# Designing a minibinder against a STAS domain

The surface in question belongs to a STAS domain-containing protein from Actinomycetota. It takes in the target's N-terminal strand, the face of the sheet beside it and part of a nearby helix, mixing hydrophobic side chains with charged ones. The binder is a 90-residue miniprotein with a strand near its N-terminus, followed by helices.

Target sequence: MNSFVVVRLDGAALVWTDWTLNGTVAPELYRVLQELLDTGAKPVVIDLVEVPSIDSSAVAVLAAAAVRAGQLGFGLELRLPGGHAIPVRDAAQLRSALMLAYPTAA

Starting binder: NFKYIEIDLSSKDEKELEKLKKQIIDLFNSLVPEYERKGFKSKEYEKIANDVVDAFIEEYKKIKEPTFKTIQDVMRFIMKKFKKFIKKFR

Modelled complex:
């Protein structure tokens, strides 16, 4: 069973899952992240600590969120396995962080 | 199938705490499909779910100034605890 949990606190939103992020879930992940950003969630925190793997589809969706956040002037934060929380400034920085945490993401 | 569950942690008054309990129960029900729930007597599942929610609410009440780290830690804690209980009965 694939699930995304969205937690809201004082205008911020955290998106969490413990499932592999691949092409099967990428379209819905895109919709969820874009809707949160478009409705003004500040910041959006993407919690990947329990995510065992991602693929290029998921990377593209997360990068699109970084682009949208930059256009809106909103914060996007990424929490990676190992517990590091990274404020994401743009898609290139996000891709670099993901490649370090998930070397096989292509 | 994909499921989307939304939880709002912005308030601690009694009315909002009851709403939060319901939201978390809905989350747990989304994580344990009807097939897996068949492995429980219905009263046992409800007891486990309510016990975990009550433990979460007690921890939530202790949080005076919630932060993003607090939200992440709370979510990880309740999901791990609930999945551990469910795995034990499967």
């Amino acid at each position: 069973m694939n699930s995304f949990v969205v937690v809201r606190l004082d205008g911020a939103a955290l998106v969490w899952t413990d499932w592999t992020l691949n092409g099967t879930v990428a379209p819905e992940l895109y919709r969820v992240l874009q809707e949160l950003l478009d409705t003004g969630a500040k910041p959006v925190v993407i919690d990947l600590v329990e995510v065992p793997s991602i693929d290029s589809s998921a990377v593209a969706v997360l990068a699109a969120a970084a682009v949208r956040a930059g256009q809106l002037g909103f914060g996007l934060e990424l929490r990676l396995p190992g517990g590091h929380a990274i404020p994401v400034r743009d898609a290139a920085q996000l891709r670099s962080a993901l490649m370090l945490a998930y070397p096989t993401a292509a | 199938n994909f499921k989307y569950i939304e939880i709002d942690l912005s308030s601690k008054d009694e009315k909002e705490l009851e709403k939060l309990k319901k939201q978390i129960i809905d989350l747990f029900n989304s994580l344990v499909p009807e097939y897996e729930r068949k492995g429980f007597k219905s009263k046992e599942y409800e007891k486990i779910a309510n016990d975990v929610v009550d433990a979460f609410i007690e921890e939530y009440k202790k949080i005076k100034e919630p932060t993003f780290k607090t939200i992440q830690d709370v979510m990880r804690f309740i999901m791990k605890k609930f999945k551990k209980f469910i795995k034990k009965f499967r």

All structures and effects on binding described here are computed, and none has been tested by experiment. The starting binder has no reliably modelled position on the target. Each variant is built on the running best and compared with it, and replacements always refer to the binder.

1. L27M/R76H changes a leucine in the binder's first helix and an arginine in its fourth, neither with any dependable contact to begin with. The variant ranks about the same and is set aside. It also fails to settle on the target, so there is no interface to interpret.

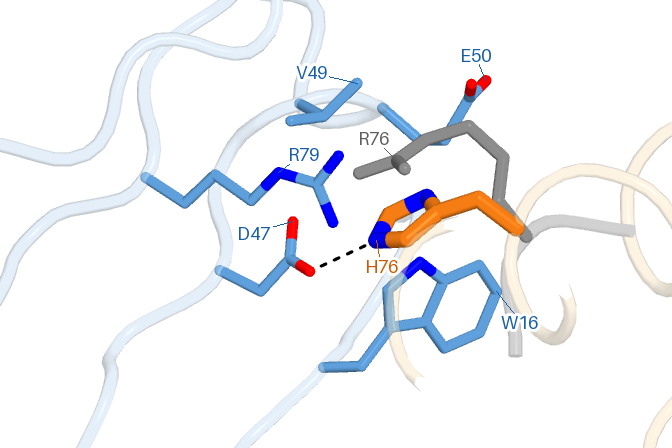
R76H near target W16, D47, V49, E50 and R79, with the old side chain in gray, the new one in orange and target residues in blue, as in all the close-ups. The close-ups each come from a single predicted structure, whose polar contacts are dashed; the description keeps to bonds found in a majority of the models.

2. Y4T/I7L alters two positions in the binder's strand, again with no known partners. Predicted binding is far stronger, and this becomes the running best. The binder now takes a defined position. Its T4 packs against target F4, V6 and V32 and hydrogen-bonds to E28, while its L7 lies against target V5 and makes backbone hydrogen bonds with V6 and R8. The two proteins pair strand to strand. Threonine suits a strand and may fit this partly polar spot better than bulky tyrosine, but the credit cannot be divided between the replacements.

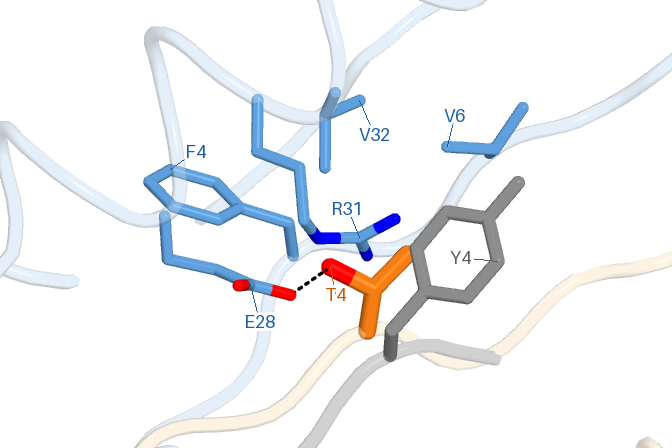
Y4T with target F4, V6, E28, R31 and V32.

3. S42E/I63V involves the binder's third helix and a loop, at positions with no lasting target contact. The modelled interface deteriorates, and the pair is dropped. Neither new residue reaches the target. Along the fourth helix, binder F68 loses target V7 while I71, Q72 and M75 gain packing, but these shifts do not explain the result.

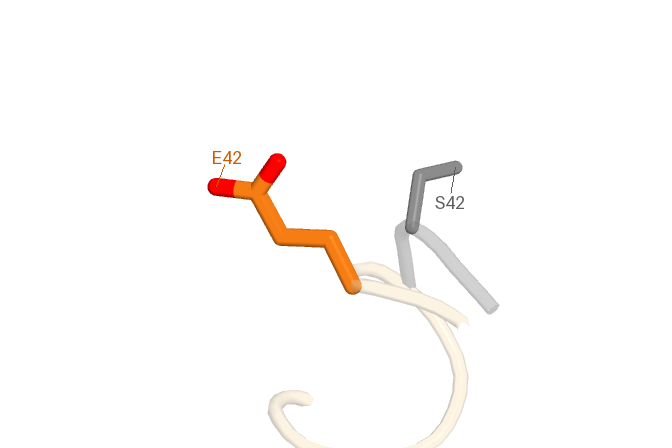
S42E, with no target residue close enough to draw.

4. N1L/I71H replaces the binder's first residue, which has a backbone hydrogen bond to target N2, and a fourth-helix isoleucine that grazes target V7. The variant ranks far lower and is discarded. Binder L1 only brushes target N2, and H71 packs against target L9, which binder P66 no longer does. The lost hydrogen bond could matter, as could placing a polar ring on a hydrophobic patch.

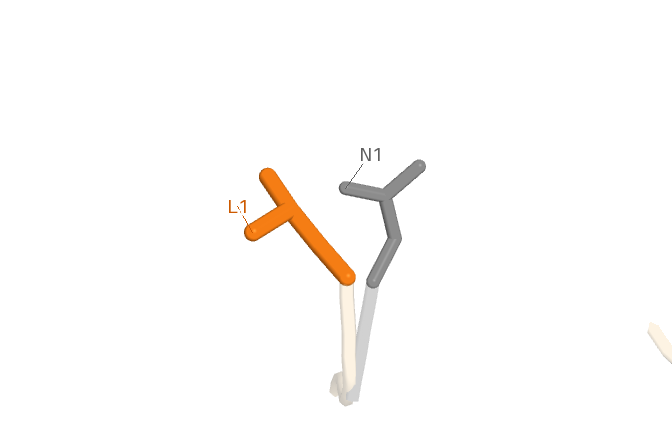
N1L, with no target residue near enough to be shown.

5. D8H/L27K changes two residues at the margin of the interface: the strand's D8 just reaches target R8, and the first helix's L27 just reaches target M1 and V5. Predicted binding is far weaker, with no reliable placement of the binder, so the running best stands. Lysine may be poorly tolerated in a hydrophobic spot, and histidine removes a negative charge near the target's arginine. Either could contribute.

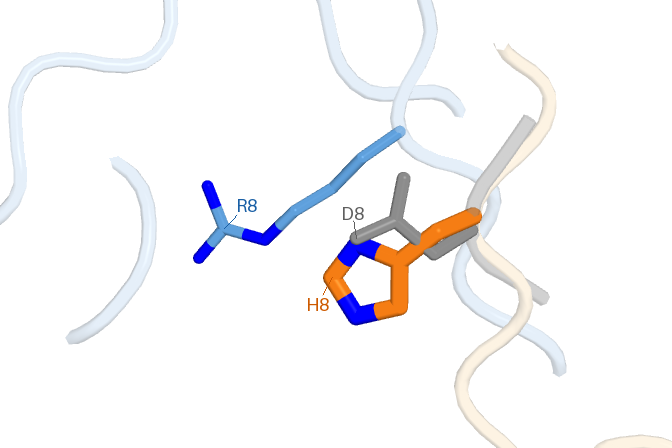
D8H beside target R8.

6. L7W/Q72L enlarges the strand leucine that sits on target V5 and pairs with V6 and R8. It also replaces a fourth-helix glutamine that packs on target L14 and hydrogen-bonds to D47 and R79. This variant ranks lower and is not kept. Binder W7 retains the leucine's contacts. L72 packs against target L14 and W16 but cannot make the glutamine's hydrogen bonds, and binder P66 loses target L9. The extra hydrophobic contact may be a poor trade for leaving those charged target groups without their partner.

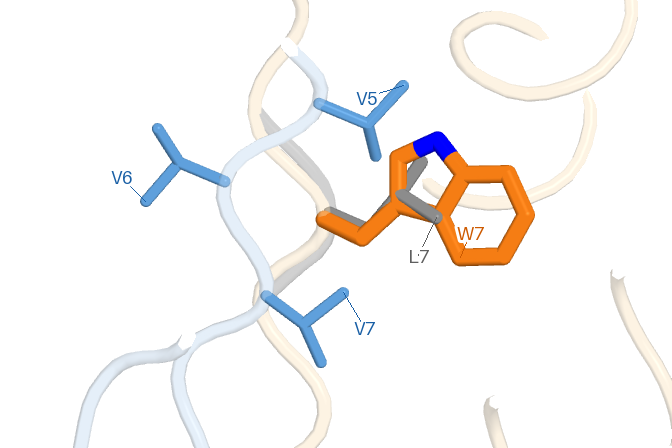
L7W with target V5, V6 and V7.

7. F2G/F68Y alters two well-packed rings. In the strand, F2 touches target N2, S3, F4, W19, V25 and E28; in the fourth helix, F68 covers target V7, L9, A12, A13, L14 and V45. The modelled interface deteriorates, and both phenylalanines stay. Glycine barely reaches target N2, V25 and E28. Of the old pocket, Y68 keeps only target V45, and it adds a hydrogen bond to E77. The hydroxyl may draw the ring away from its hydrophobic seat, though glycine's lost packing and greater flexibility could also account for the decline.

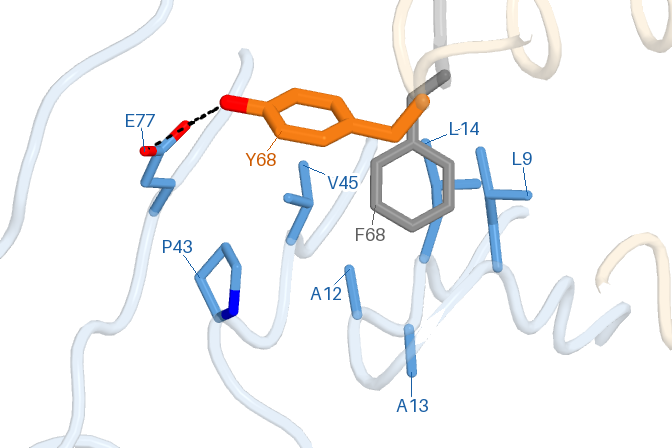
F68Y with target L9, A12, A13, L14, P43, V45 and E77.

8. L7Q/K83Y replaces the strand leucine on target V5 and a fourth-helix lysine that forms a salt bridge with target D18. The variant ranks far lower and is abandoned, as the binder no longer has a dependable position. Glutamine puts a polar group against a valine, and tyrosine cannot supply the lysine's charge, so both changes plausibly remove something useful.

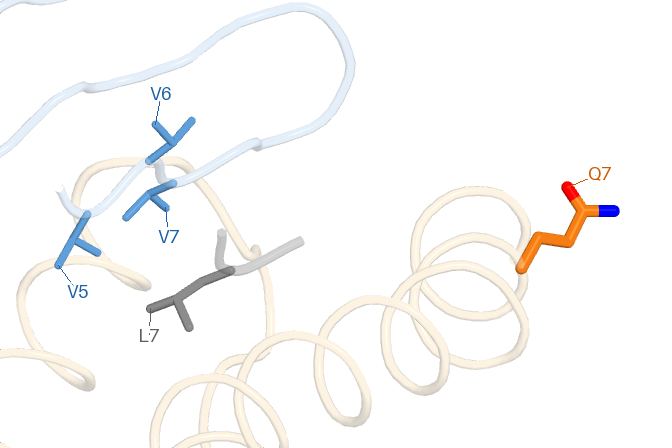
L7Q laid onto the earlier design's pose, with target V5, V6 and V7.

9. F2L/D8G trims two strand residues, the ring that spans target N2, S3, F4, W19, V25 and E28, and the aspartate that skims target R8. Predicted binding is weaker, and neither replacement is carried forward. Binder L2 keeps target N2, V25 and E28, and G8 still skims R8. At the ends of the paired strand, binder K3 loses its backbone bond to target N2 and S10 loses its bond to target D10. Binder K69 also comes close to the like-charged target R79. A flexible glycine may be loosening the strand.

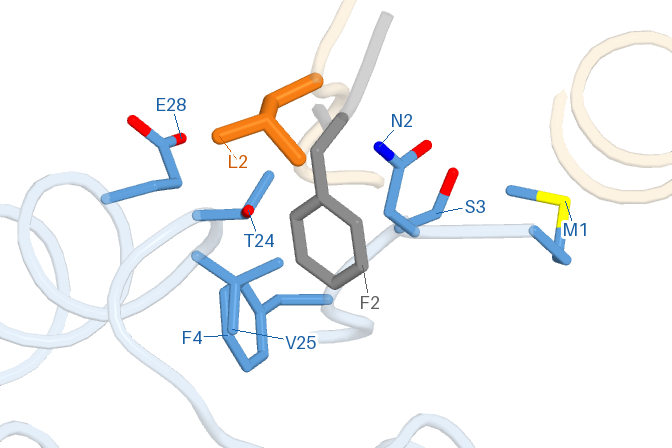
F2L with target N2, S3, F4, T24, V25 and E28.

10. F2Y/R76P adds a hydroxyl to that same ring and replaces a fourth-helix arginine lying lightly against target W16, V49 and E50. The ranking is essentially unchanged, so the running best remains. Binder Y2 keeps most of the ring's contacts, and P76 grazes target R79. Binder I71 takes over target V7, L9 and A12 from F68. Proline usually disturbs a helix, and this exchange of packing may help explain why no clear cost appears.

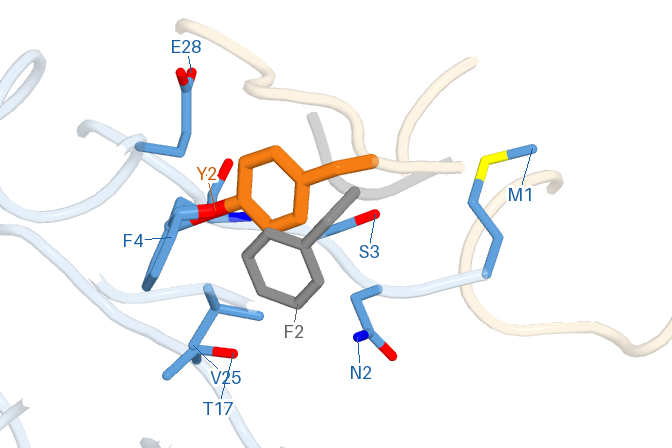
F2Y with target N2, S3, F4, T17, V25 and E28.

11. I5M/Q72Y changes a strand isoleucine that packs on target S3 and pairs with the backbone of F4 and V6, along with the glutamine bonded to target D47 and R79. The variant ranks lower and is left behind. Binder M5 holds the backbone bonds but loses target S3. Y72 spreads over target W16, D47, V49 and R79 without the glutamine's hydrogen bonds. As with leucine here, added packing may not make up for the missing polar contacts.

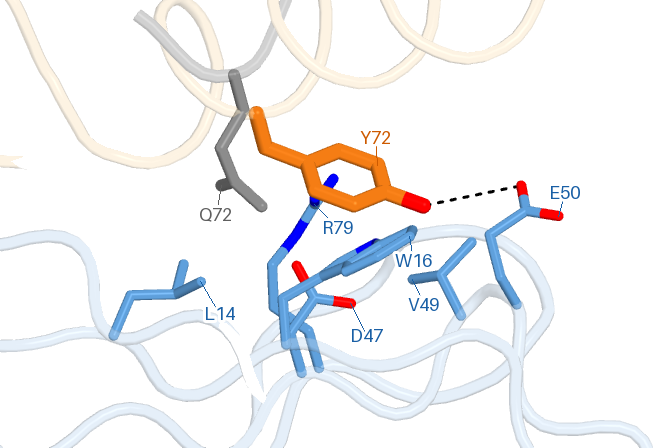
Q72Y with target L14, W16, D47, V49, E50 and R79.

12. I5Y/Q72S revisits the isoleucine on target S3 and the glutamine that meets target L14, D47 and R79. The modelled interface improves, giving a new running best. Binder Y5 keeps both the S3 contact and the backbone pairing. S72 hydrogen-bonds to target D47 and packs against R79. Binder L27 and M75 gain target V5 and I71 gains V7, while T4 loses V6 and F68 loses V7. Similar shifts accompanied the previous variant, so the likelier distinction is serine's bond to D47, tyrosine's packing on S3, or both.

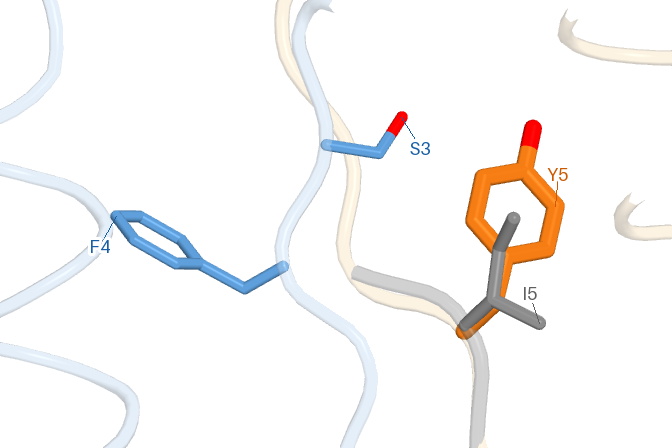
I5Y with target S3 and F4.

13. D8E/S10R lengthens the aspartate near target R8 and replaces a loop serine that hydrogen-bonds to the backbone of target D10. Predicted binding is about level, and the pair is not adopted. Binder E8 still only skims target R8, R10 finds no stable partner, and L7 gains target V7. The serine's bond appears dispensable, at least in this combination.

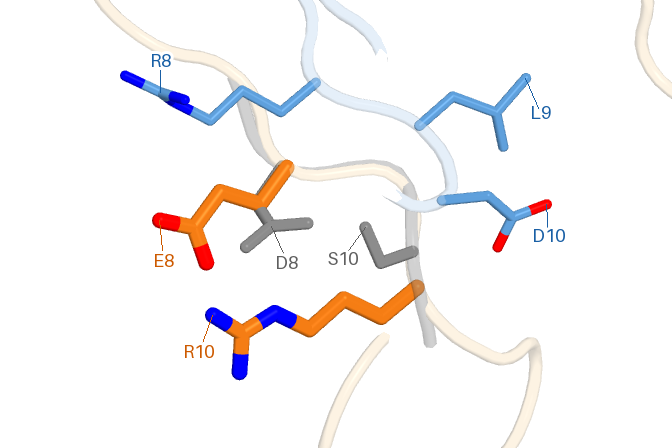
S10R and D8E with target R8, L9 and D10.

14. L7E/S72N changes the strand leucine on target V5 and the serine that meets target D47 and R79. Predicted binding is far weaker, the binder loses its defined position, and the running best is retained. Asparagine can still form hydrogen bonds, so suspicion falls more on a charged glutamate against the target's valine. That would echo the L7Q variant, although neither tests position 7 alone.

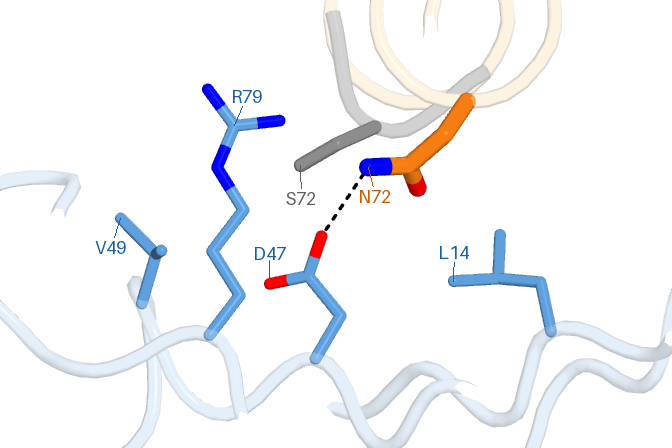
S72N with target L14, D47, V49 and R79.

15. D8Y/S10F puts aromatic rings in place of the aspartate skimming target R8 and the serine bonded to target D10. The modelled interface deteriorates sharply, and both are dropped. Each ring packs against target R8, but the bond to D10 is gone and binder M75 loses target V7. That bond was lost earlier at no clear cost, so bulk at this polar edge or removal of the negative charge seems more likely to matter. Of the replacements tried at position 8, only glutamate appears in a variant that holds its rank.

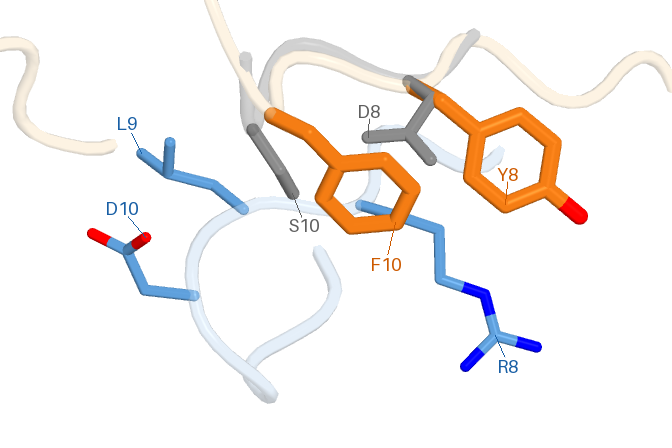
S10F and D8Y with target R8, L9 and D10.

16. E14P/A49I changes the binder's first and third helices, at sites that do not steadily touch the target. It ranks lower and goes no further. The new residues make no lasting contact either, so the interface offers no explanation. A helical proline or a bulkier isoleucine might strain the binder's own fold.

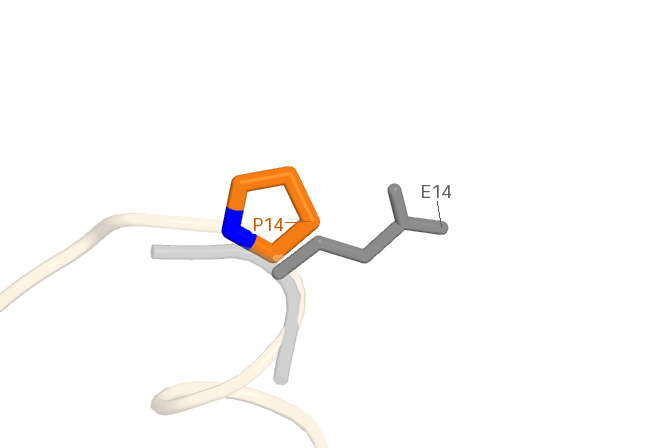
E14P, with no target residue within drawing distance.

17. F2V/L9M replaces the strand ring, now on target N2, S3, F4, V25 and E28, and a loop leucine that packs on target V7 and pairs with the backbone of R8. Predicted binding is stronger, and the variant becomes the running best. Binder V2 gives up target S3, keeps the rest and adds T24. M9 preserves the leucine's contacts, and L7 gains target V7. Position 2 evidently need not be aromatic. Valine's preference for strands may help, and it retains target F4, which glycine and leucine did not, but methionine could equally be behind the gain.

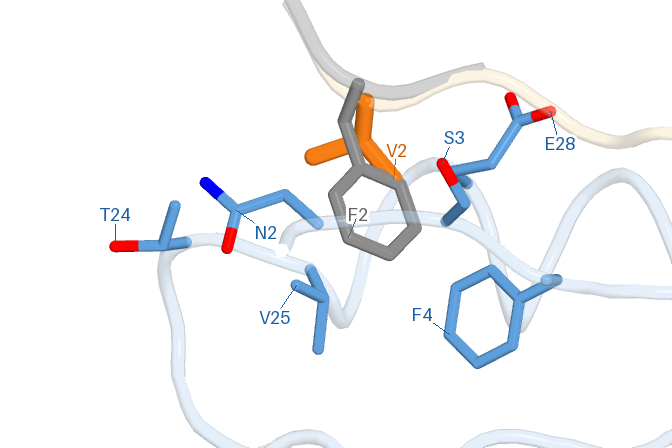
F2V with target N2, S3, F4, T24, V25 and E28.

18. Y5K/I78L changes the strand tyrosine, which packs on target S3 and pairs with F4 and V6, and a fourth-helix isoleucine with no lasting target contact. The variant ranks higher and is carried forward. Binder K5 keeps just the backbone bonds, L78 stays off the target, and L31 loses target M1. These contacts do not explain the gain, though they suggest that packing on S3 is optional.

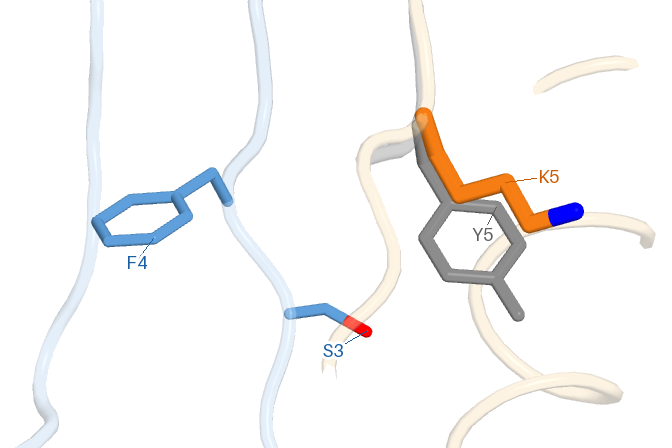
Y5K with target S3 and F4.

This last variant is the best overall, with a confidently modelled interface and far stronger predicted binding than the start. It carries F2V/Y4T/I5K/I7L/L9M/Q72S/I78L.

Final binder: NVKTKELDMSSKDEKELEKLKKQIIDLFNSLVPEYERKGFKSKEYEKIANDVVDAFIEEYKKIKEPTFKTISDVMRFLMKKFKKFIKKFR

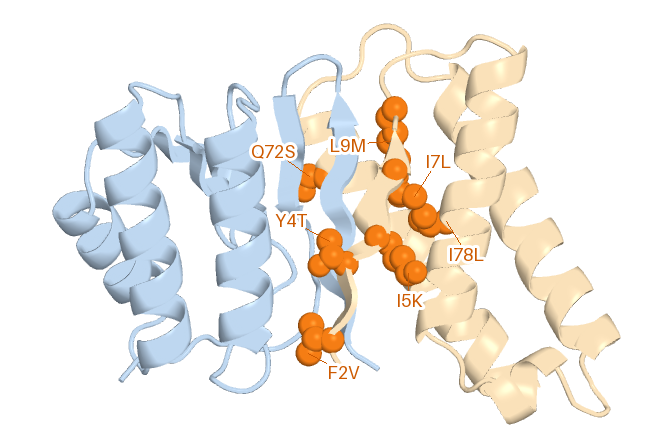
The whole final complex, with the target in pale blue, the binder in pale orange and side chains that differ from the start as orange spheres.

The predictions favor a binder that pairs its backbone with the target's first strand, from N2 to R8, through binder positions 3, 5, 7 and 9. Along that strand they favor valine at 2 against target F4 and V25, threonine at 4 to pack on F4 and V32 and bond to E28, and medium-sized hydrophobic residues at 7 and 9 against V5 and V7. Position 5 accepts quite different side chains. Near target R8, the best design has a salt bridge from E6 and keeps an acidic residue at 8.

The fourth helix supplies the other main contact surface. The models favor phenylalanine at 68 in the pocket formed by target L9, A12, L14, P43 and V45, with hydrophobic I71, M75 and M79 covering target V5, V7 and W16. A small hydrogen-bonding residue at 72 suits target D47. At the rim, binder R76 and K80 form salt bridges with target E50, and K83 with D18, although position 76 has tolerated change.

Because every variant combines two replacements, the cautions are inferences. The predictions argue against polar or charged residues at binder positions 7, 27 and 71, tyrosine at 68, glycine in the paired strand, rings at 8 and 10, and large hydrophobic side chains that give up the hydrogen bond at 72.